Greasy side chains and negative charges lie close together at this site on a plasmid stabilization protein from Bacteroidota. Its mostly helical surface mixes leucines, isoleucines and tryptophans with aspartates and asparagines, so a binder covering the nonpolar parts risks stripping water from polar groups without giving them new partners.

The target sequence: MSFVVKWTTEAKFTLNQNLDYLSKEWDVLTINNFLDRIDEVVNSIQQNPKLYPVYRKSDQVYKCVINKHITLFYRVSKSANRIDLITFWNTHQDPESLKI

The starting binder, a nanobody: EVQLLESGGGLVQPGGSLRLSCAASGFISPLSLMSWVRQAPGKGPEWVSGILVIADRTYYADSVQGRFTISRDNSKNTLYLQMNSLRAEDTAVYYCARDRRYIGGGKGRVAGILSRGQGTLVTVSS

Computed backbone of the complex, before any changes:
Amino acid sequence: MSFVVKWTTEAKFTLNQNLDYLSKEWDVLTINNFLDRIDEVVNSIQQNPKLYPVYRKSDQVYKCVINKHITLFYRVSKSANRIDLITFWNTHQDPESLKI
Amino acid sequence: EVQLLESGGGLVQPGGSLRLSCAASGFISPLSLMSWVRQAPGKGPEWVSGILVIADRTYYADSVQGRFTISRDNSKNTLYLQMNSLRAEDTAVYYCARDRRYIGGGKGRVAGILSRGQGTLVTVSS
Repeated sequence: MSFVVKWTTEAKFTLNQNLDYLSKEWDVLTINNFLDRIDEVVNSIQQNPKLYPVYRKSDQVYKCVINKHITLFYRVSKSANRIDLITFWNTHQDPESLKI
Repeated sequence: EVQLLESGGGLVQPGGSLRLSCAASGFISPLSLMSWVRQAPGKGPEWVSGILVIADRTYYADSVQGRFTISRDNSKNTLYLQMNSLRAEDTAVYYCARDRRYIGGGKGRVAGILSRGQGTLVTVSS
């Protein structure tokens, strides 16, 4: 059973911010590897939404390390058969600014 | 299955403008890179421009930077290439192409292309 993936506005915005960061320091190959990893993760959580560590159990938020700089936070809504991608968090940001 | 249909090609004078369209049918992943690739007579394929669907982030080969603009219309599942200040060396068959990841960027690589259309001919001549 595959879950429907919703890309939230915040997730799209933060992905774009991280692409800006990567494009200043990294070549096209590195950017492609990053995008390939995200595709891989999204496909994996569609098949197994609870594959990665829980971040907040009360509302079913999970986290997946994309690379050493970036972590994806997502929420599983089993009743709606939906996964909401919440944010691509850059670990160089102040942890106190994480708003999930 | 995704199918791609290019249109808008034709004969145009040097310095002129032309807008190519690519109608896509089927599902395109938000992380897809959509590209324009061209092949001039007797030459190998050359990557021209690309756009990352989810971020509307655009990329251009050096040979077209500043003259061509890639864009898309999410509501119509359509990719565009606005070509301005056309030159004789822009004469080629132009293909719309899809890849799950960005295909080699500004190096003109076409490896990793999952699908492309039949192409549309652009001729720049007096």

Nothing was measured in an assay, and every structure and binding effect here was computed. Residues are numbered sequentially along each chain, not by an antibody scheme. Each round edited the working design, meaning the best so far, and was compared with it.

The short version for round 1, Leu52→Ile + Gly104→Ser: no predicted change in binding. In the binder's CDR2 loop, isoleucine rested against target Leu35 just as leucine had. In CDR3, position 104 only grazed target Val28 as either glycine or serine. Exchanging two similar nonpolar side chains apparently preserved the fit, and the starting sequence remained the working design.

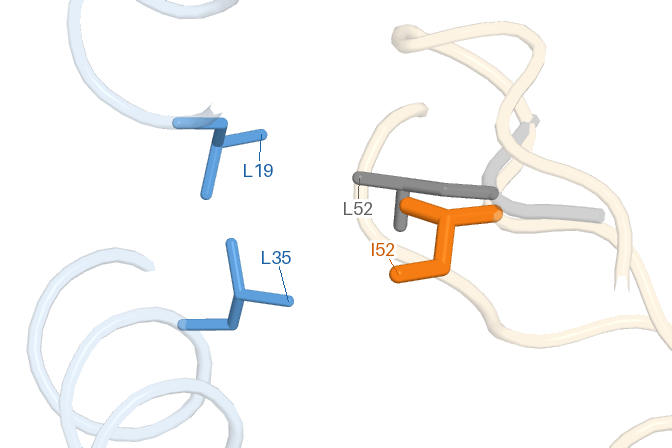
Leu52→Ile beside target Leu19 and Leu35, with the old side chain gray, the new one orange and target residues blue. Here and below, any dashes link polar atoms that lie close in one sampled model; the discussion ignores those that don't recur across predictions.

Round 2's Ile54→Asp + Gly104→Ile variant was dropped, predicted to bind the target worse. Ile54, in CDR2, had lain against target Trp7 and Lys12. The variant could not be placed reliably, so its contacts were unknown. Burying a carboxylate against a tryptophan ring was a plausible cost, even with a lysine nearby, though added bulk at 104 may also have mattered.

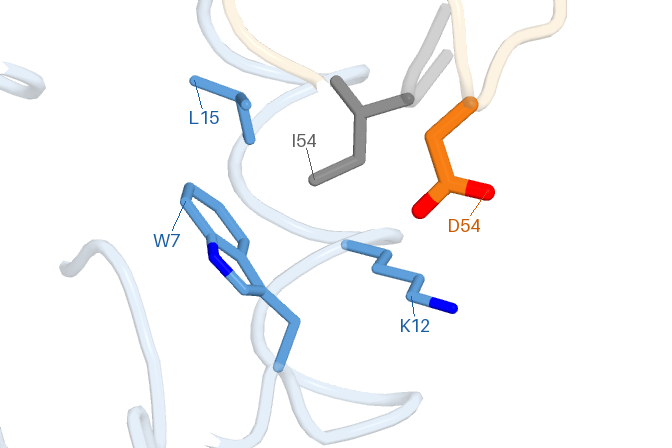
Ile54→Asp laid onto the earlier pose, near target Trp7, Lys12 and Leu15.

After Phe27→Val + Ala55→Ser in round 3, the binder was predicted to hold the target more tightly than the working design did. Position 27, in CDR1, made no lasting contact in either form, and Ser55, in CDR2, touched target Asn16 more lightly than alanine had. Binder Arg57 lost its hydrogen bonds to Asn16 and its packing against target Asp20, while the backbone of binder Ile103 gained a hydrogen bond to target Asn32. This mixed exchange did not clearly explain the gain. Both edits were carried forward.

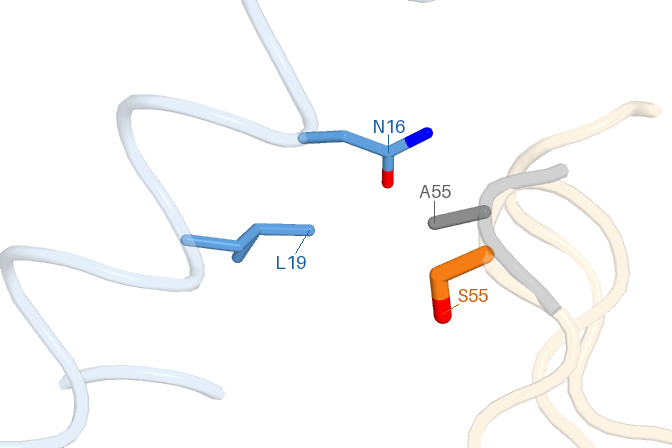
Ala55→Ser beside target Asn16 and Leu19.

The short version for round 4, Leu52→Met + Ser55→Glu: worse predicted binding. Leu52 had sat against target Leu35, and Ser55 had brushed target Asn16, but no dependable pose emerged for their replacements. Glutamate may have been too large or too charged for a spot that had held only small residues, or flexible methionine may have packed less well. Neither edit was kept.

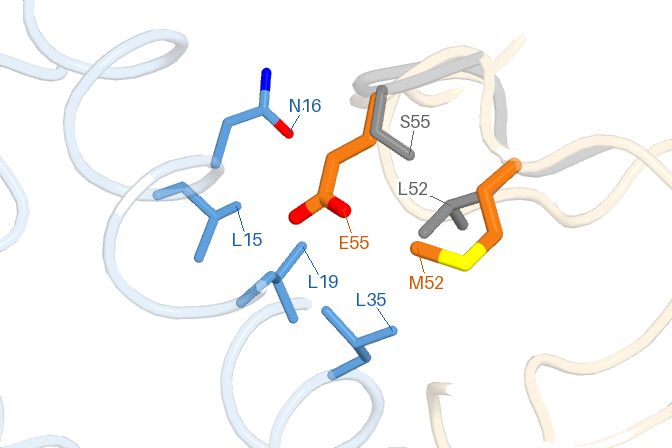
Leu52→Met + Ser55→Glu laid onto the earlier pose, near target Leu15, Asn16, Leu19 and Leu35.

Round 5's Ile54→Val + Arg101→Ile + Gly108→Tyr variant was discarded, with far worse predicted binding. In the working design, CDR3's Arg101 formed salt bridges with target Asp36 and Asp39, leaned on Leu35 and hydrogen-bonded through its backbone to Asn32. Binder Ile54 touched target Trp7, Lys12 and Leu15, while Gly108 in CDR3 had no steady partner. Isoleucine could not replace those salt bridges, a possible cause, but three edits and no trustworthy pose left the blame unassigned.

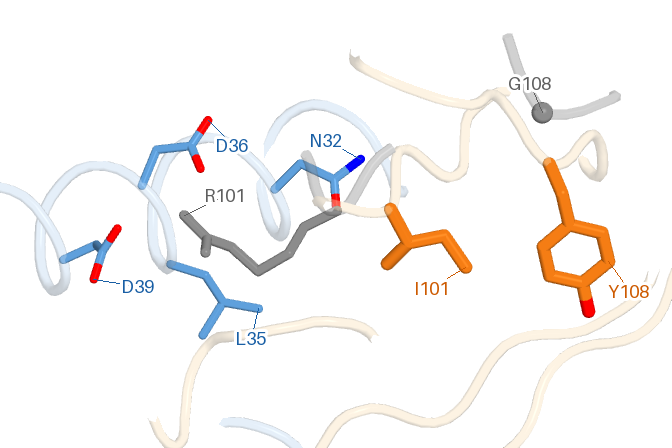
Arg101→Ile + Gly108→Tyr laid onto the earlier pose, with target Asn32, Leu35, Asp36 and Asp39.

After Val27→Phe + Arg57→Tyr in round 6, the modelled grip was looser than the working design's. Arg57, in CDR2, had formed a salt bridge with target Asp20, whereas this tyrosine merely skimmed target Ser23. The restored Phe27 made no stable contact. Binder Arg101 also lost its links to target Asn32, Leu35 and Asp39, and a new salt bridge from binder Arg100 to Asp39 apparently did not compensate. The pair was set aside.

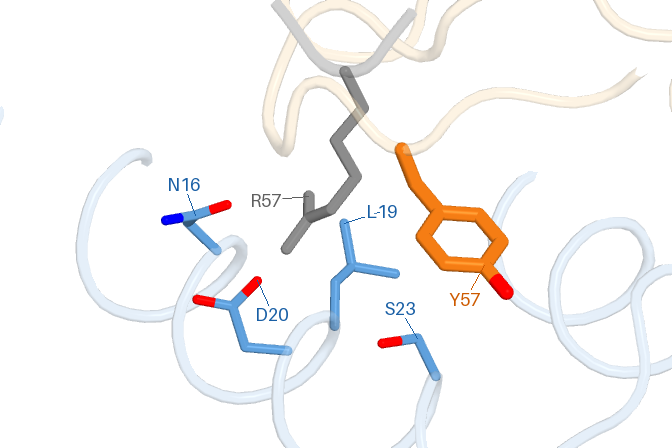
Arg57→Tyr among target Asn16, Leu19, Asp20 and Ser23.

The short version for round 7, Arg57→Tyr + Gly108→Tyr: binding was predicted to weaken. The binder shifted, and neither tyrosine found a steady partner. Besides the salt bridge to target Asp20, it lost Arg101's bridges to target Asp36 and Asp39 and Ile54's contact with target Leu15. A new hydrogen bond from binder Ser29 to Asp39 was probably too small a return, and the working design stood.

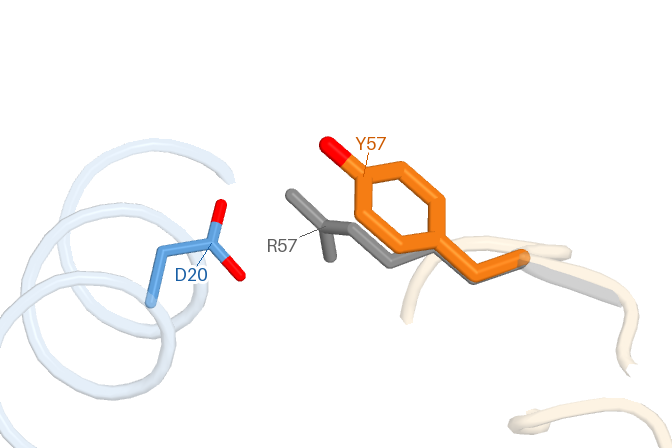
Arg57→Tyr near target Asp20, with the old binder laid onto the new pose.

Round 8's Leu31→Asn + Arg57→Lys + Tyr102→Gln variant was rejected, expected to bind far worse. Binder Leu31, in CDR1, had nestled against target Trp7, Ile38 and Asp39, while Tyr102, in CDR3, only brushed target Asn32. The variant had no reliable pose. A polar amide probably suited that largely nonpolar spot poorly, and lysine may not have matched arginine's reach to target Asp20, but the effects could not be separated.

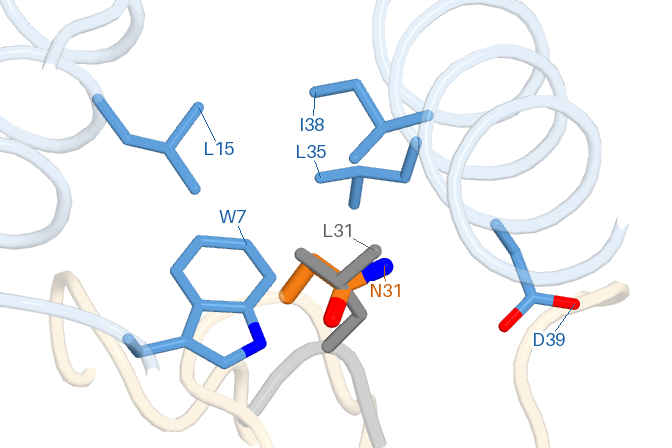
Leu31→Asn among target Trp7, Leu15, Leu35, Ile38 and Asp39.

After Tyr102→Arg + Val110→Leu in round 9, the binder was predicted to hold on about as tightly as the working design. Arg102 replaced a faint touch on target Asn32 with a salt bridge to target Asp36, and binder Arg57 gained a hydrogen bond to the backbone of target Leu19. Position 110, in CDR3, stayed out of steady contact. The new polar pairings perhaps only repaid the cost of shedding water. The edits were not adopted.

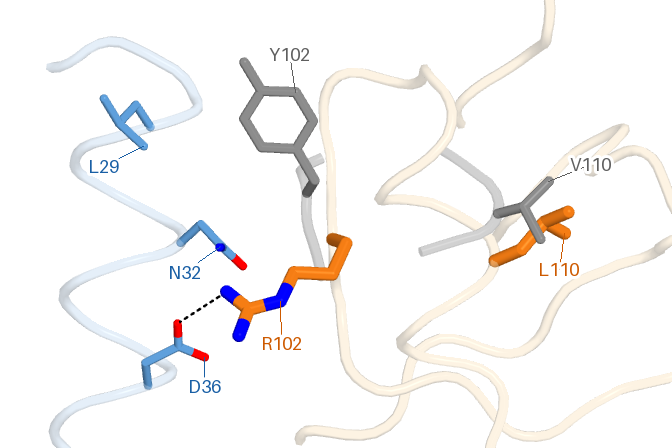
Tyr102→Arg + Val110→Leu with target Leu29, Asn32 and Asp36.

The short version for round 10, Ile54→Val + Arg101→Leu: binding was expected to be worse. No credible pose was found. As in round 5, an aliphatic residue replaced the arginine that paired with target Asp36 and Asp39, offering no polar group in exchange. Both rounds also shortened residue 54 beside target Trp7, so neither isolated the cause. The working design was unchanged.

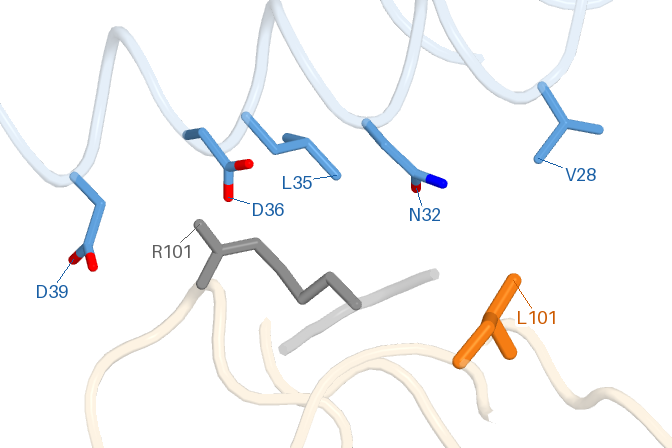
Arg101→Leu laid onto the earlier pose, near target Val28, Asn32, Leu35, Asp36 and Asp39.

Round 11's Ser29→Leu + Leu31→Thr + Arg101→Ser variant was dropped, computed to bind worse. Ser29, in CDR1, had scarcely reached target Asp39, but the other edits shrank two well-engaged side chains. Threonine probably covered less of target Trp7 and Ile38, and serine could not form arginine's salt bridges. Without a settled pose, both explanations remained inferences.

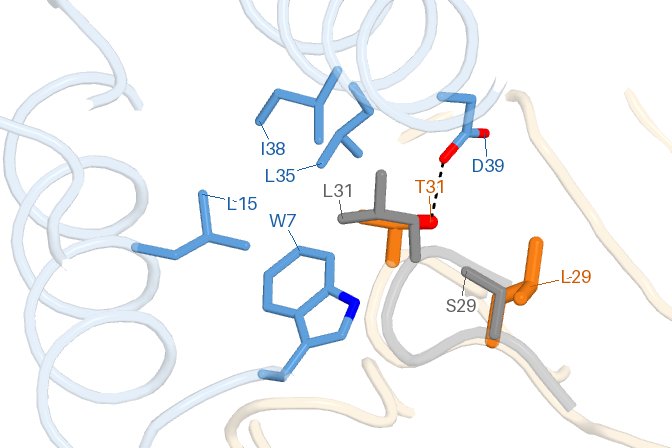
Ser29→Leu + Leu31→Thr with target Trp7, Leu15, Leu35, Ile38 and Asp39.

After Leu31→Glu + Leu52→Lys in round 12, the predicted hold was far looser than the working design's. The two leucines had covered target Trp7, Leu35 and Ile38, and the charged variant could not be positioned with confidence. Burying charges on that nonpolar surface was probably costly, and Glu31 may also have been repelled by target Asp39. Both leucines stayed.

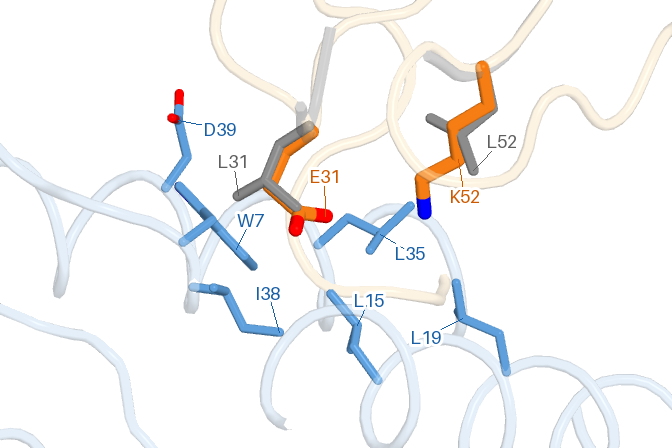
Leu31→Glu + Leu52→Lys laid onto the earlier pose, near target Trp7, Leu35, Ile38 and Asp39.

The short version for round 13, Ile54→Tyr + Arg57→Asp: much worse predicted binding. The second edit put a negative charge where arginine had paired with target Asp20, inviting repulsion. The first may have crowded the space that isoleucine filled among target Trp7, Lys12 and Leu15. There was no dependable pose to check either idea, and the edits were discarded.

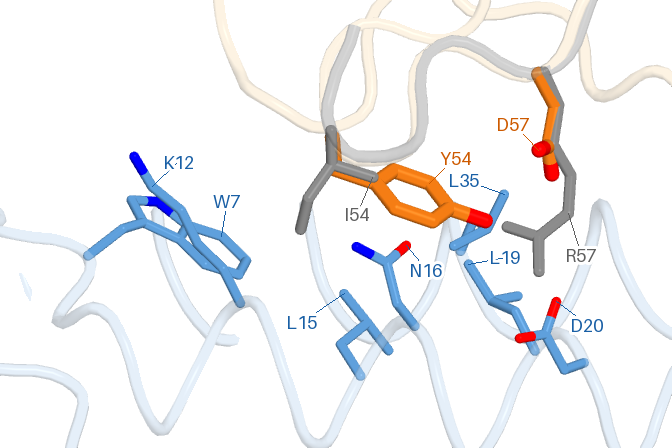
Ile54→Tyr + Arg57→Asp laid onto the earlier pose, near target Trp7, Lys12, Leu15 and Asp20.

Round 14's Ile54→Val + Arg57→Tyr variant was a keeper, predicted to bind the target better. Tyr57 now lay across target Asn16, Leu19 and Asp20, with a hydrogen bond to Asp20 replacing the salt bridge. Val54 retained only the contact with target Trp7, but binder Ser55 settled against target Lys12 and hydrogen-bonded to Asn16 through both backbone and side chain. Binder Pro30 and Arg101 lost their packing on target Trp7 and Leu35, respectively.

Each edit had appeared in losing variants with other partners. One reading was that the smaller valine let CDR2 sit differently, bringing the tyrosine ring onto a surface it had missed alongside Ile54.

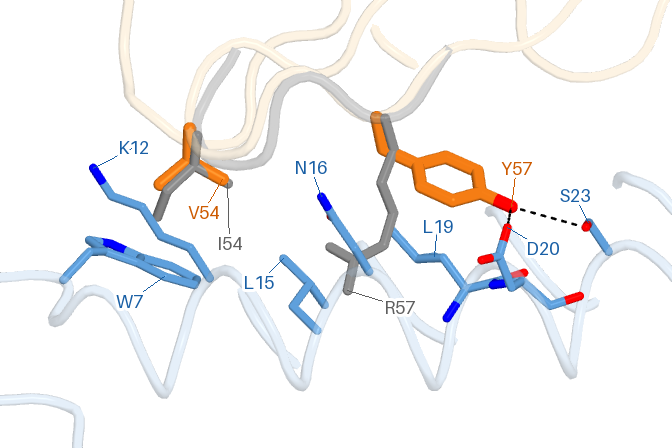
Ile54→Val + Arg57→Tyr near target Trp7, Lys12, Asn16, Leu19 and Asp20, with the old binder laid onto the new pose.

After Val54→Trp + Tyr57→Lys in round 15, the binder was expected to hold on far more loosely than the new working design. No convincing pose emerged. Tryptophan was probably too bulky beside target Trp7, echoing the tyrosine of round 13. Lysine, despite a charge suited to target Asp20, lacked the flat ring that had covered target Asn16 and Leu19. Val54 and Tyr57 were retained.

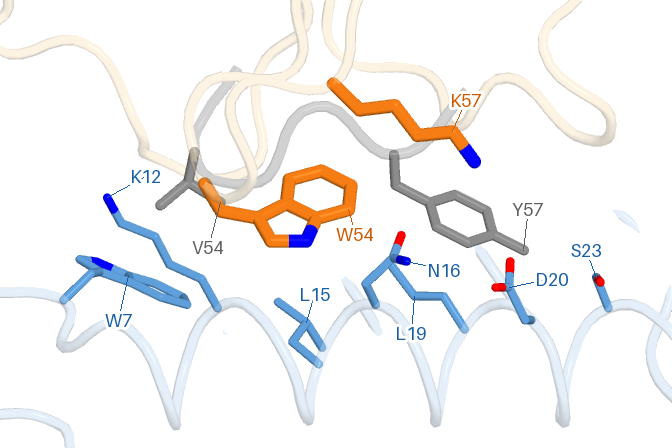
Val54→Trp + Tyr57→Lys with target Trp7, Lys12, Asn16, Leu19 and Asp20.

The short version for round 16, Leu52→Ile + Asp99→Thr + Gly105→Asp: binding was expected to improve. By now Leu52 only grazed target Leu15, Leu19 and Leu35. Isoleucine sat firmly against Leu35, and binder Arg101 regained its own contact there. In CDR3, position 99 had no steady target contact before or after, and Asp105 just reached target Val28. Better coverage of Leu35 was a plausible reason, although Ile52 had brought no gain in round 1's setting and the other edits may have reshaped CDR3. All three were carried forward.

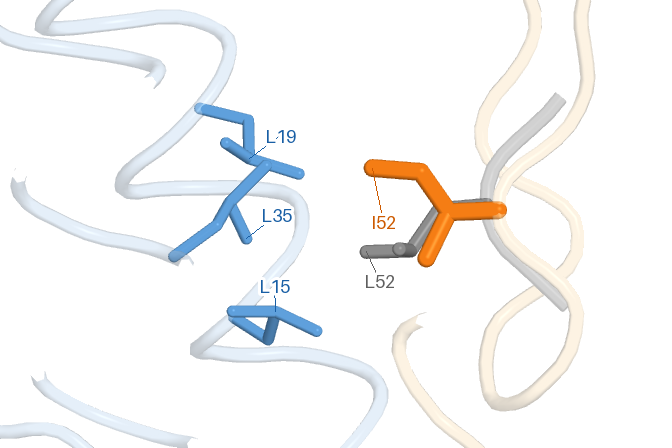
Leu52→Ile beside target Leu15, Leu19 and Leu35.

Round 17's Arg101→Tyr + Ile103→Lys variant was kept, with better predicted binding. Tyr101 gave up arginine's contacts with target Leu35, Asp36 and Asp39, but preserved the backbone hydrogen bond to Asn32 and covered target Ile31. Ile103 had touched that isoleucine and hydrogen-bonded to Asn32; Lys103 instead stretched along target Asp27 and Val28 and hydrogen-bonded to the backbone of target Trp26. Binder Arg100 took up a salt bridge to Asp36 and leaned on Asn32, while Ile52 added contact with target Leu19. Arg101 thus seemed replaceable when its neighbours shared out its work, though neither edit could be credited alone.

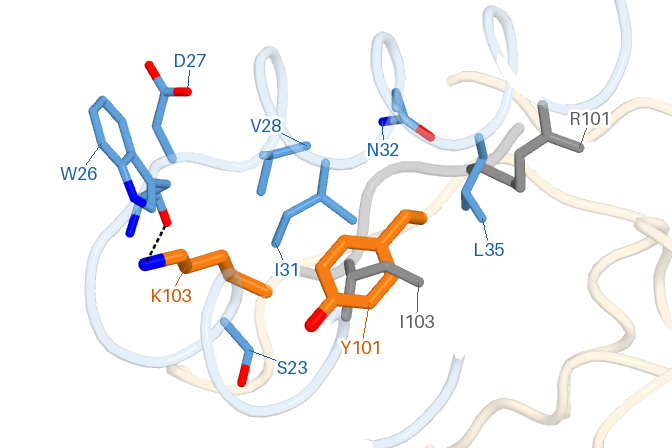
Arg101→Tyr + Ile103→Lys near target Trp26, Asp27, Val28, Ile31 and Asn32, with the old binder laid onto the new pose.

That design was the best overall, with a confidently modelled interface and far better predicted binding than the start. It carried Phe27→Val + Leu52→Ile + Ile54→Val + Ala55→Ser + Arg57→Tyr + Asp99→Thr + Arg101→Tyr + Ile103→Lys + Gly105→Asp.

Its sequence: EVQLLESGGGLVQPGGSLRLSCAASGVISPLSLMSWVRQAPGKGPEWVSGIIVVSDYTYYADSVQGRFTISRDNSKNTLYLQMNSLRAEDTAVYYCARTRYYKGDGKGRVAGILSRGQGTLVTVSS

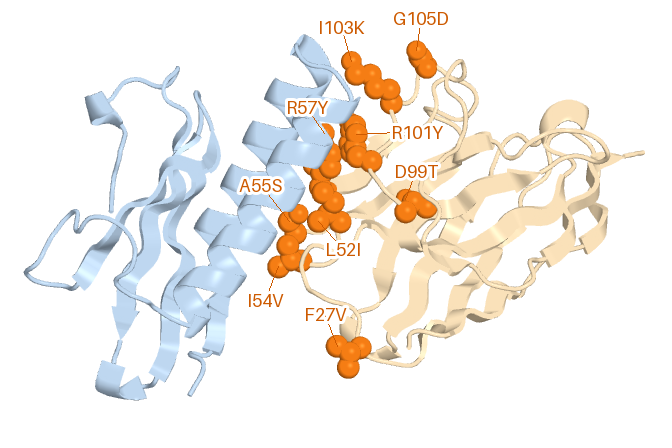
The whole final complex, with the target pale blue, the binder pale orange and side chains that differ from the start as orange spheres.

The predictions favored a core of modest aliphatic side chains: binder Leu31 against target Trp7 and Ile38, Ile52 against target Leu19 and Leu35, and Val54 against Trp7. Beside that core they favored a small hydrogen-bonding residue at 55 for target Asn16 and, when paired with Val54, a tyrosine at 57 reaching target Asp20. In CDR3, the preferred arrangement offered an arginine to target Asp36, from position 100 in the end, with Tyr101 covering target Ile31 and bonding through its backbone to Asn32, and Lys103 extending to the target's loop at Trp26.

They disfavored variants with polar or charged residues at binder positions 31, 52 or 54, aromatic bulk at 54, acids at 55 or 57, lysine at 57, or isoleucine, leucine or serine at 101. Every round combined edits, so these preferences are best carried over as combinations, especially Val54 with Tyr57 and Tyr101 with Lys103.